# Shaping a minibinder against a Ferrimonas thioester dehydrase

This site on a thioester dehydrase from Ferrimonas presents two kinds of chemistry side by side. One is the edge of a β-strand, whose backbone amides and carbonyls can pair with a partner strand. The other is a neighboring surface of loops and helix, where hydrophobic side chains mix with polar groups. A binder has to fit both at once, replacing the hydrogen bonds to water that it takes away.

Target sequence: MFKNVEPDWLAESQQEDQWILTLKAPANLDYFRGHFTDTPVLPGVVQIHWAIRQAQLRFAAPQQVARLEVVKFQQLLRPEEQVQLVFGPLVNNKLSFSYQQGERRFSSGRIQFVEHSE

Starting binder: MLSREELEKIKKKLRKEDKKLLKEQFKEQIEEAKENGEKATLDFDVYVDEDGDVVMELDFEIEKINQ

Here is the predicted structure of the unmutated complex.
Amino acid sequence: MFKNVEPDWLAESQQEDQWILTLKAPANLDYFRGHFTDTPVLPGVVQIHWAIRQAQLRFAAPQQVARLEVVKFQQLLRPEEQVQLVFGPLVNNKLSFSYQQGERRFSSGRIQFVEHSE
Amino acid sequence: MLSREELEKIKKKLRKEDKKLLKEQFKEQIEEAKENGEKATLDFDVYVDEDGDVVMELDFEIEKINQ
């Protein structure tokens, strides 16, 4: 049963060309169950999903993703971690993101959304 | 603190489970691309870097197939 699938969104701010979202991954997230029993780790797909969804809500990015570029998950995101999801500007339907905590980078990449012209 | 053995176990689990989750995430887009005469490519790799950290890399792309 998937009941706890959202992070705790704690704050947001905008600095010049960046949009910064502060979140916590609470230990009761369903995504930690069985992934993995002795070592809970947030799946990479969840980090991507949250980034895509926030981009759609905040930048009116198109619904469909055409490409994911240079996506890396460099450090394991564990329960109760408080991190920042940082977006660069949306240019030509392409958007960079990173999950970070100070100098630590958990993940990063670029999302290319589908372009529709009239 | 994870030992080298524990890191290797996590690497194998991530390679198997996260690849499965990624395929499920993009399943509908991949099926739609095939119906539209397009090619979907999902590349996923898991390795341990020079610092001993487990790294996952992902590339996804939909491109038109020449006729």

The 67-residue minibinder lays its first helix across the target's Phe36, Pro43 and Val45, and pairs its second strand with the target's edge from Ala66 to Phe73. Each mutant is made from the best design so far and compared with it. All structures and binding outcomes here are computed, not measured.

## 1. p.Leu21Glu

Predicted binding is greatly reduced. In the starting design, Leu21 on the binder's first helix rests against the target's Pro43 and Val45. The mutant has no reliable docked structure, so its contacts cannot be read. The likely problem is a carboxylate placed against nonpolar side chains that offer nothing in exchange for its lost water. Leucine stays.

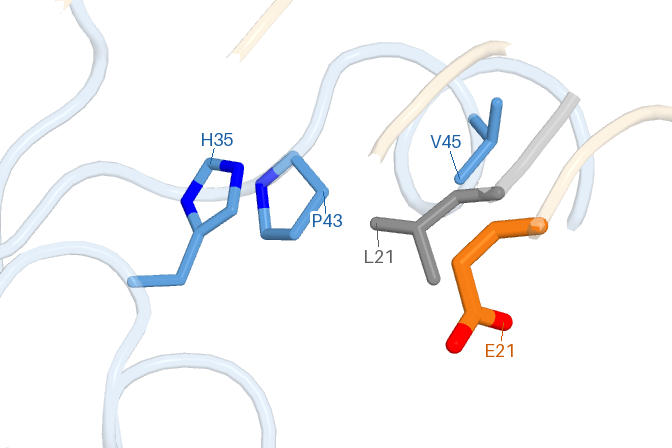
The p.Leu21Glu substitution near target His35, Pro43 and Val45, with the old side chain gray, the new one orange and target residues blue, as in all the close-ups. The close-ups each come from a single predicted structure, whose polar contacts are dashed; only those that persist from model to model count as bonds in the text.

## 2. p.Gln29Leu/p.Glu61Ser

By the model, this mutant is less likely to bind. The binder's helical Gln29 touches target Gln64 and hydrogen-bonds to the backbone of Val65, while its strand residue Glu61 forms a salt bridge with target Arg67. Leucine cannot make that hydrogen bond, and serine has no charge. Either change could matter, but they come together and the mutant cannot be placed with confidence. Neither is kept.

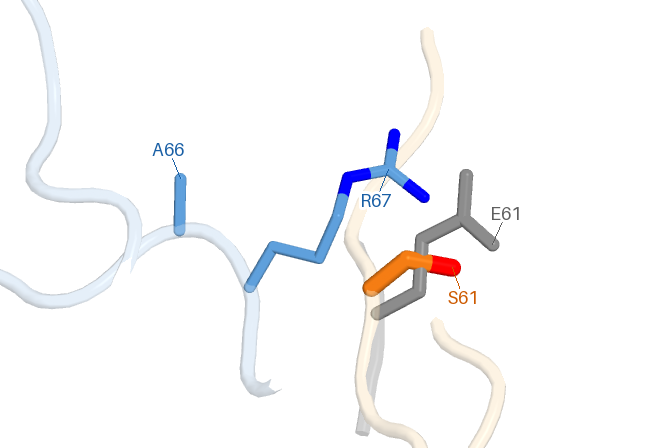
The p.Glu61Ser substitution beside target Ala66 and Arg67.

## 3. p.Ile10Leu/p.Leu21Phe

This pair reduces predicted binding. Both positions are on the binder's helix, Ile10 against target Phe36 and Thr39, and Leu21 against Pro43 and Val45. The replacements remain hydrophobic, so shape is the natural suspect: one moves a branch point and the other adds a rigid ring. With no trustworthy model of the complex, that remains an inference, and both are dropped.

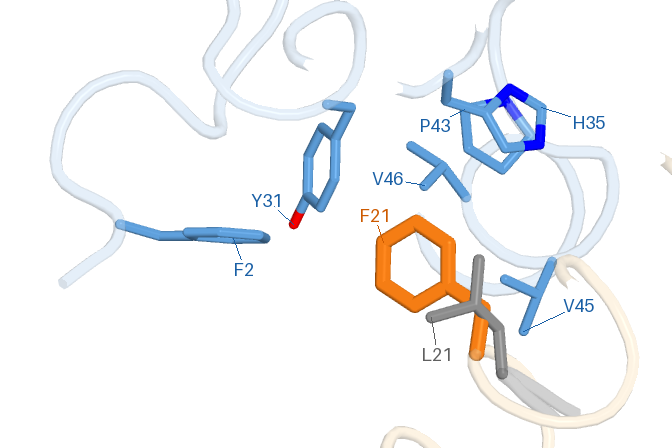
The p.Leu21Phe substitution among target Phe2, Tyr31, His35, Pro43, Val45 and Val46.

## 4. p.Gln29Trp/p.Leu58Val

Predicted binding is reduced, and the starting design remains in place. Tryptophan puts a bulky indole where the binder's Gln29 reaches the backbone of target Val65. On the binder's strand, Leu58 both pairs with and leans on target Val71. Valine could preserve the backbone pairing, but its shorter side chain may leave a gap. The docking is too uncertain to say which change is responsible.

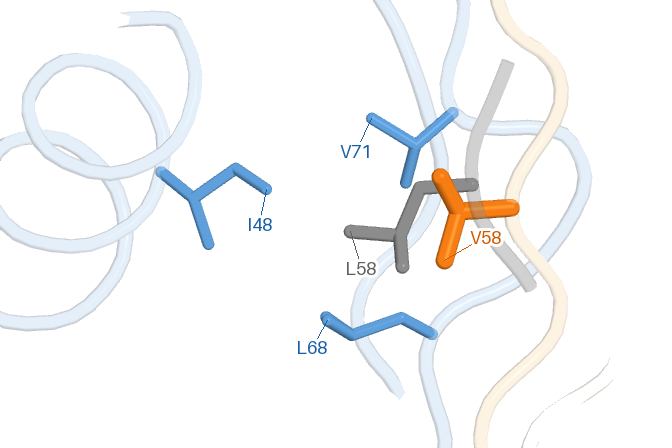
The p.Leu58Val substitution near target Ile48, Leu68 and Val71.

## 5. p.Leu21Ile/p.Val54Leu

The model finds this mutant much less likely to bind. Isoleucine branches closer to the backbone than leucine, which may spoil the fit of binder position 21 against target Pro43 and Val45. The binder's Val54, on the second strand, only grazes target Phe73 and Gln74, though a longer residue could also disturb the binder's own packing. No dependable complex emerges to distinguish these possibilities, and the pair is discarded.

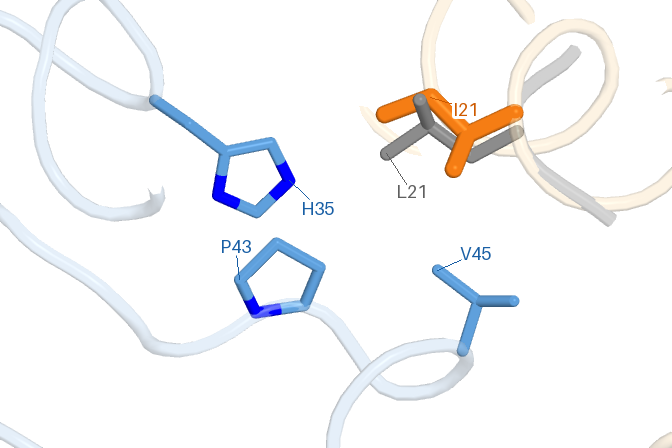
The p.Leu21Ile substitution, laid onto the earlier design's pose, near target His35, Pro43 and Val45.

## 6. p.Glu17Trp/p.Leu21Ala

Predicted binding is essentially unchanged. These binder positions lie a helical turn apart. Glu17 touches only target Phe36, whereas Trp17 spreads over His35, Phe36 and Pro43. Ala21 gives up leucine's contact with target Pro43 and just brushes Val45. The larger residue may be compensating for the smaller one. Leucine at 21 is therefore not indispensable in every setting, but the exchange brings no gain and is not adopted.

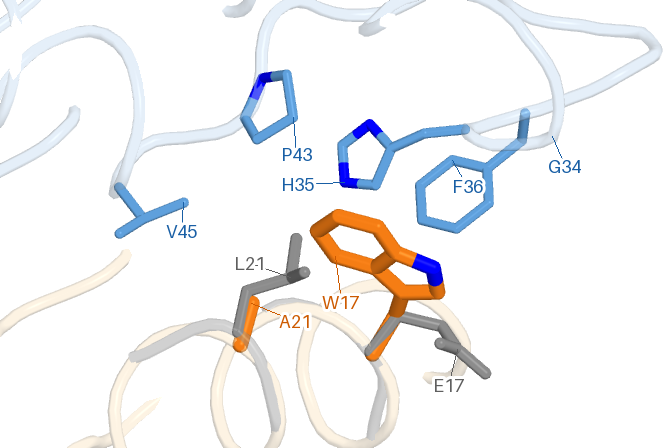
The p.Glu17Trp/p.Leu21Ala pair against target Gly34, His35, Phe36, Pro43 and Val45.

## 7. p.Glu61Arg

This charge reversal leaves predicted binding about where it was. The salt bridge from binder Glu61 to target Arg67 is replaced by a close approach of like charges, although Arg61 still lies against that side chain. Elsewhere, binder Glu32 gains a hydrogen bond to target Gln64. The original bridge seems to contribute little, perhaps because water screens it. Glu61 is retained.

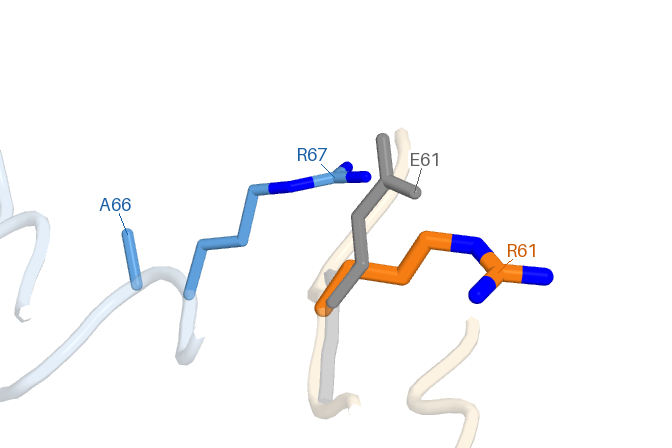
The p.Glu61Arg substitution beside target Ala66 and Arg67.

## 8. p.Asp18Tyr

Predicted binding falls sharply, and the substitution is rejected. From the binder's helix, Asp18 hydrogen-bonds to target His35 and to the backbone of Gly44, at the start of a target helix. A short carboxylate suits the free amides typical of such a helix end. Tyrosine probably both loses that interaction and crowds the space, although the mutant yields no reliable structure in which to check.

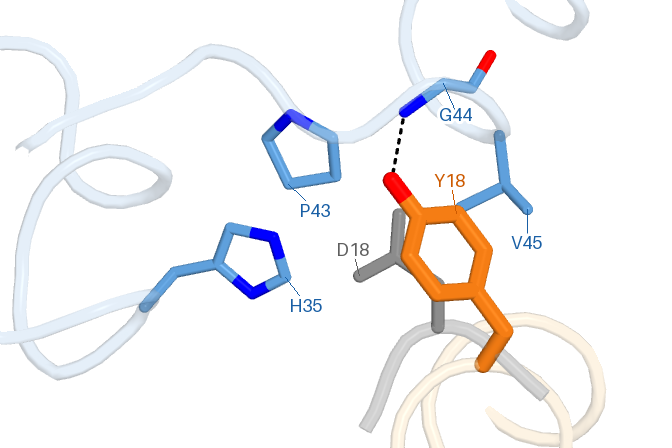
The p.Asp18Tyr substitution near target His35, Pro43, Gly44 and Val45.

## 9. p.Glu17Val/p.Phe26Tyr

Predicted binding is greatly improved, making this the best design so far. Binder Val17 covers target His35, Phe36 and Pro43, where glutamate reached only Phe36. Farther along the helix, Phe26 had rested on target Leu68, whereas Tyr26 only skims Val65.

The binder also shifts. Its Leu7 meets target Leu76, its Ile10 meets Val41, and its Lys11 hydrogen-bonds to the backbone of Gln74. It loses the hydrogen bonds from Asp18 to target His35 and from Gln29 to target Val65, along with Gln25's contact with target Val45. A compact nonpolar residue at 17 plausibly suits the surrounding rings, but its effect cannot be separated from that of Tyr26. Both go forward.

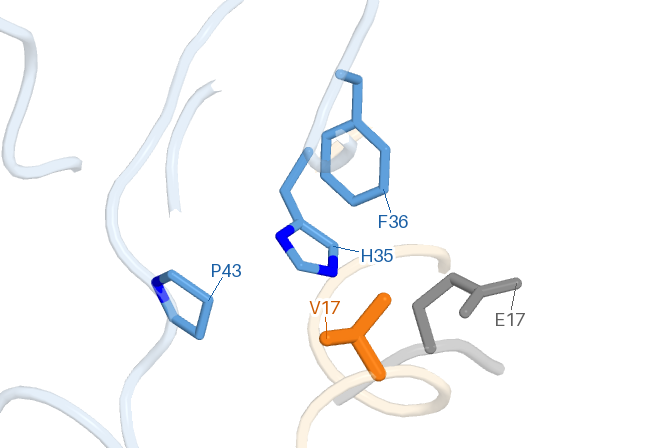
The p.Glu17Val substitution against target His35, Phe36 and Pro43.

## 10. p.Leu2Glu/p.Lys11Tyr

This mutant is less likely to bind, by the model. Near the binder's N-terminus, Leu2 touches target Thr39, while Glu2 instead meets Leu76 and forms a salt bridge with Arg78. On the helix, Lys11 contacts target Leu76 and the Gln74 backbone, whereas Tyr11 lies against Phe73 and Leu76 and hydrogen-bonds to Gln47.

Binder Leu7 and Leu14 also gain contacts, but Val17 leaves target Phe36 and Asp53 leaves target Gln74. Those losses may outweigh the attractive new interactions, though the contacts do not settle it. Neither substitution is taken up.

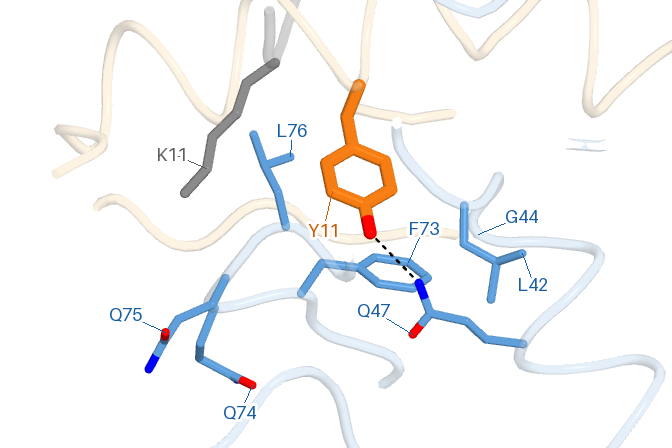
The p.Lys11Tyr substitution among target Leu42, Gly44, Gln47, Phe73, Gln74, Gln75 and Leu76.

## 11. p.Lys11Tyr/p.Glu31Lys

A large reduction in predicted binding follows, and the pair is set aside. Binder Tyr11 again sits on target Phe73 and Leu76, this time with no hydrogen bond to replace lysine's. Position 31, on the same helix, makes no lasting target contact as either glutamate or lysine. Binder Leu2 leaves target Thr39, but Leu14 and Met56 gain contacts and Asp53 forms a salt bridge with target Lys72. These changes do not explain so large a drop.

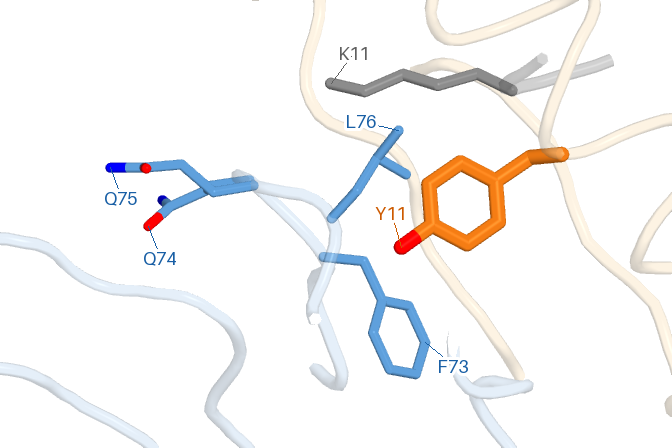
The p.Lys11Tyr substitution beside target Phe73, Gln74, Gln75 and Leu76.

## 12. p.Lys11Tyr/p.Arg15Gln

Predicted binding is improved, and both substitutions enter the best design so far. Binder Tyr11 contacts target Phe73 and Leu76, and now also hydrogen-bonds to the backbone of Gln75 and Leu76. Position 15, a turn along the helix, has no persistent target contact before or after.

As the binder resettles, its Tyr26 rests on target Val65, its Gln29 regains the hydrogen bond there, and its Val55 meets target Gln74. Its Leu2 and Ile10 lose contact with target Thr39 and Val41, respectively, and its Asp49 loses a salt bridge to target Lys72. Given mutants 10 and 11, tyrosine is no guarantee of a gain. It may help only when the binder's position lets both ring and hydroxyl engage this loop.

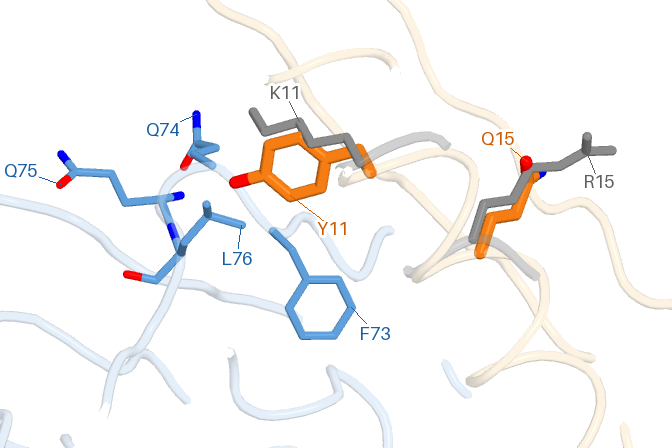
The p.Lys11Tyr/p.Arg15Gln pair, with target Phe73, Gln74, Gln75 and Leu76.

## 13. p.Glu8Leu

By the model, this mutant is more likely to bind, so Leu8 is carried forward. Neither residue at this position on the binder's helix holds a contact with the target. The only new interaction is distant, a salt bridge from binder Asp59 to target Arg67. The benefit is presumably indirect, perhaps through the helix's packing or charge.

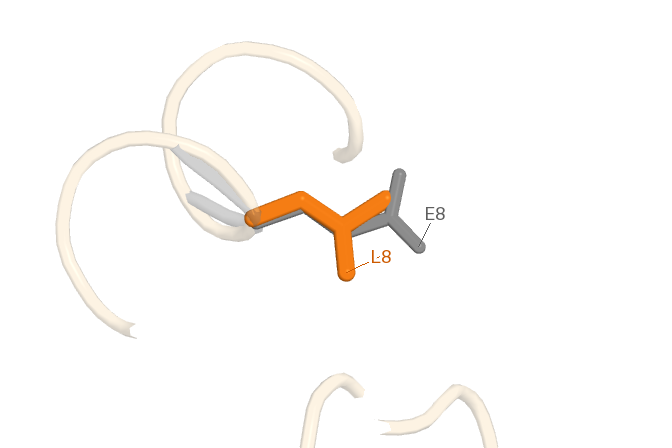
The p.Glu8Leu substitution, with no target residue close enough to be drawn.

## 14. p.Leu14Ala/p.Leu21Glu

Predicted binding is strongly reduced. Binder Leu14 spans target Phe36 and Val41, but alanine reaches only Phe36. Glu21 keeps the contact with target Val45 and loses Pro43. Binder Val17 and Asp18 also come off that proline, and binder Glu63 loses its backbone bond to target Ala66. The helix appears to be lifting from its hydrophobic seat. This agrees with mutant 1, though the cost of Ala14 alone is unknown. Both leucines stay.

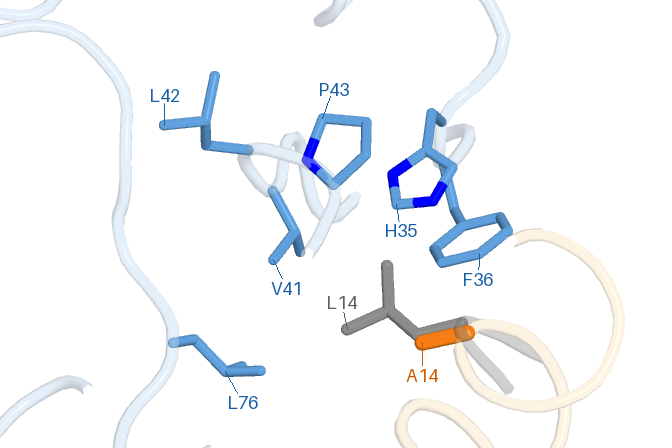
The p.Leu14Ala substitution near target His35, Phe36, Val41, Leu42, Pro43 and Leu76.

## 15. p.Tyr11Met/p.Leu21Ile

The model makes this mutant far less likely to bind, and it is not kept. Binder Met11 touches target Gln75 and Leu76, but lacks tyrosine's backbone hydrogen bonds and its contact with Phe73. Ile21 holds target Val45 but misses Pro43.

The binder moves, its Val54 pairing with target Phe73 and its Asp49 forming a salt bridge with target Lys72. Meanwhile its Asp18, Gln29 and Val55 lose their interactions with target Pro43, Val65 and Gln74, respectively. Both isoleucine mutants at 21 fare poorly, which suggests a shape mismatch, but each carries a second substitution.

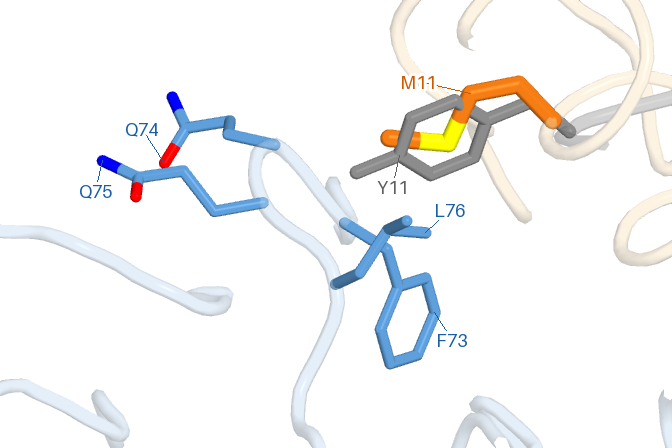
The p.Tyr11Met substitution beside target Phe73, Gln74, Gln75 and Leu76.

## 16. p.Val17Glu/p.Asp59Ser

Predicted binding drops steeply, and the pair is rejected. Restoring glutamate at binder position 17 keeps the contact with target His35 but loses Phe36 and Pro43. On the strand, Ser59 gives up aspartate's salt bridge to target Arg67 and its hydrogen bond to the Val70 backbone, only grazing Ala66 and Arg67.

Binder Glu61 takes over the salt bridge, yet Ile62 comes away from target Val65 and Ala66, and Glu63 loses its backbone bond to the latter. Both halves of the interface seem to loosen, so neither substitution can take the blame alone.

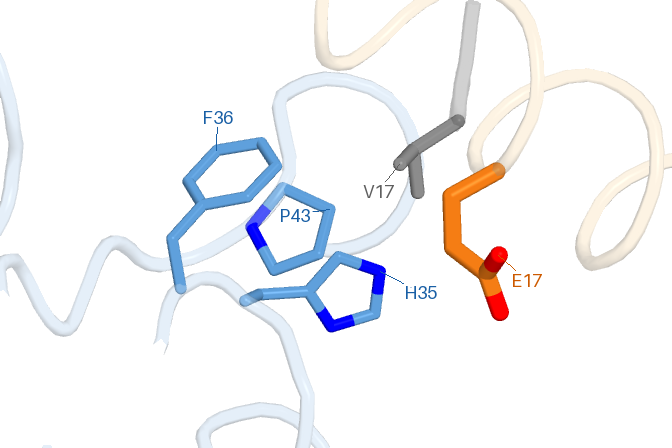
The p.Val17Glu substitution near target His35, Phe36 and Pro43.

## What the target asks of a binder

The best design overall is mutant 13, which carries p.Glu8Leu/p.Lys11Tyr/p.Arg15Gln/p.Glu17Val/p.Phe26Tyr. Its predicted binding is greatly improved over the start, and its interface is modelled with confidence.

Final binder: MLSREELLKIYKKLQKVDKKLLKEQYKEQIEEAKENGEKATLDFDVYVDEDGDVVMELDFEIEKINQ

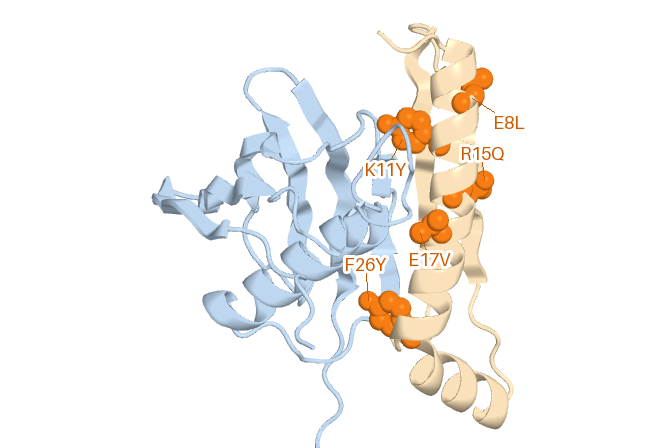
The whole final complex, with the target pale blue, the binder pale orange and side chains that differ from the start as orange spheres.

The predictions favor a binder that extends the target's sheet. Binder Met56, Leu58, Phe60 and Ile62 pair with the backbone of target Phe73, Val71, Leu68 and Ala66, and lay hydrophobic side chains against the same residues. Binder Asp59 adds a salt bridge to target Arg67, while the charge at 61 appears less important.

Along the helix, the predictions favor a nonpolar face over target Phe36, Val41, Pro43 and Val45, with leucine at 14 and 21 and valine at 17. Within that face, the short carboxylate of Asp18 meets the backbone of target Gly44 and Val45. On either side, binder Gln29 reaches the backbone of target Val65, and Tyr11, in the right setting, joins ring packing with hydrogen bonds to the loop at target Gln75 and Leu76.

The clearest things to avoid are a negative charge at binder position 21 and a bulky aromatic at 18. Paired substitutions also caution against isoleucine or phenylalanine at 21, glutamate at 17, hydrophobic replacements at 29, and shortening 14, 58 or 59. Positions that never touch the target, such as 8, can still change predicted binding.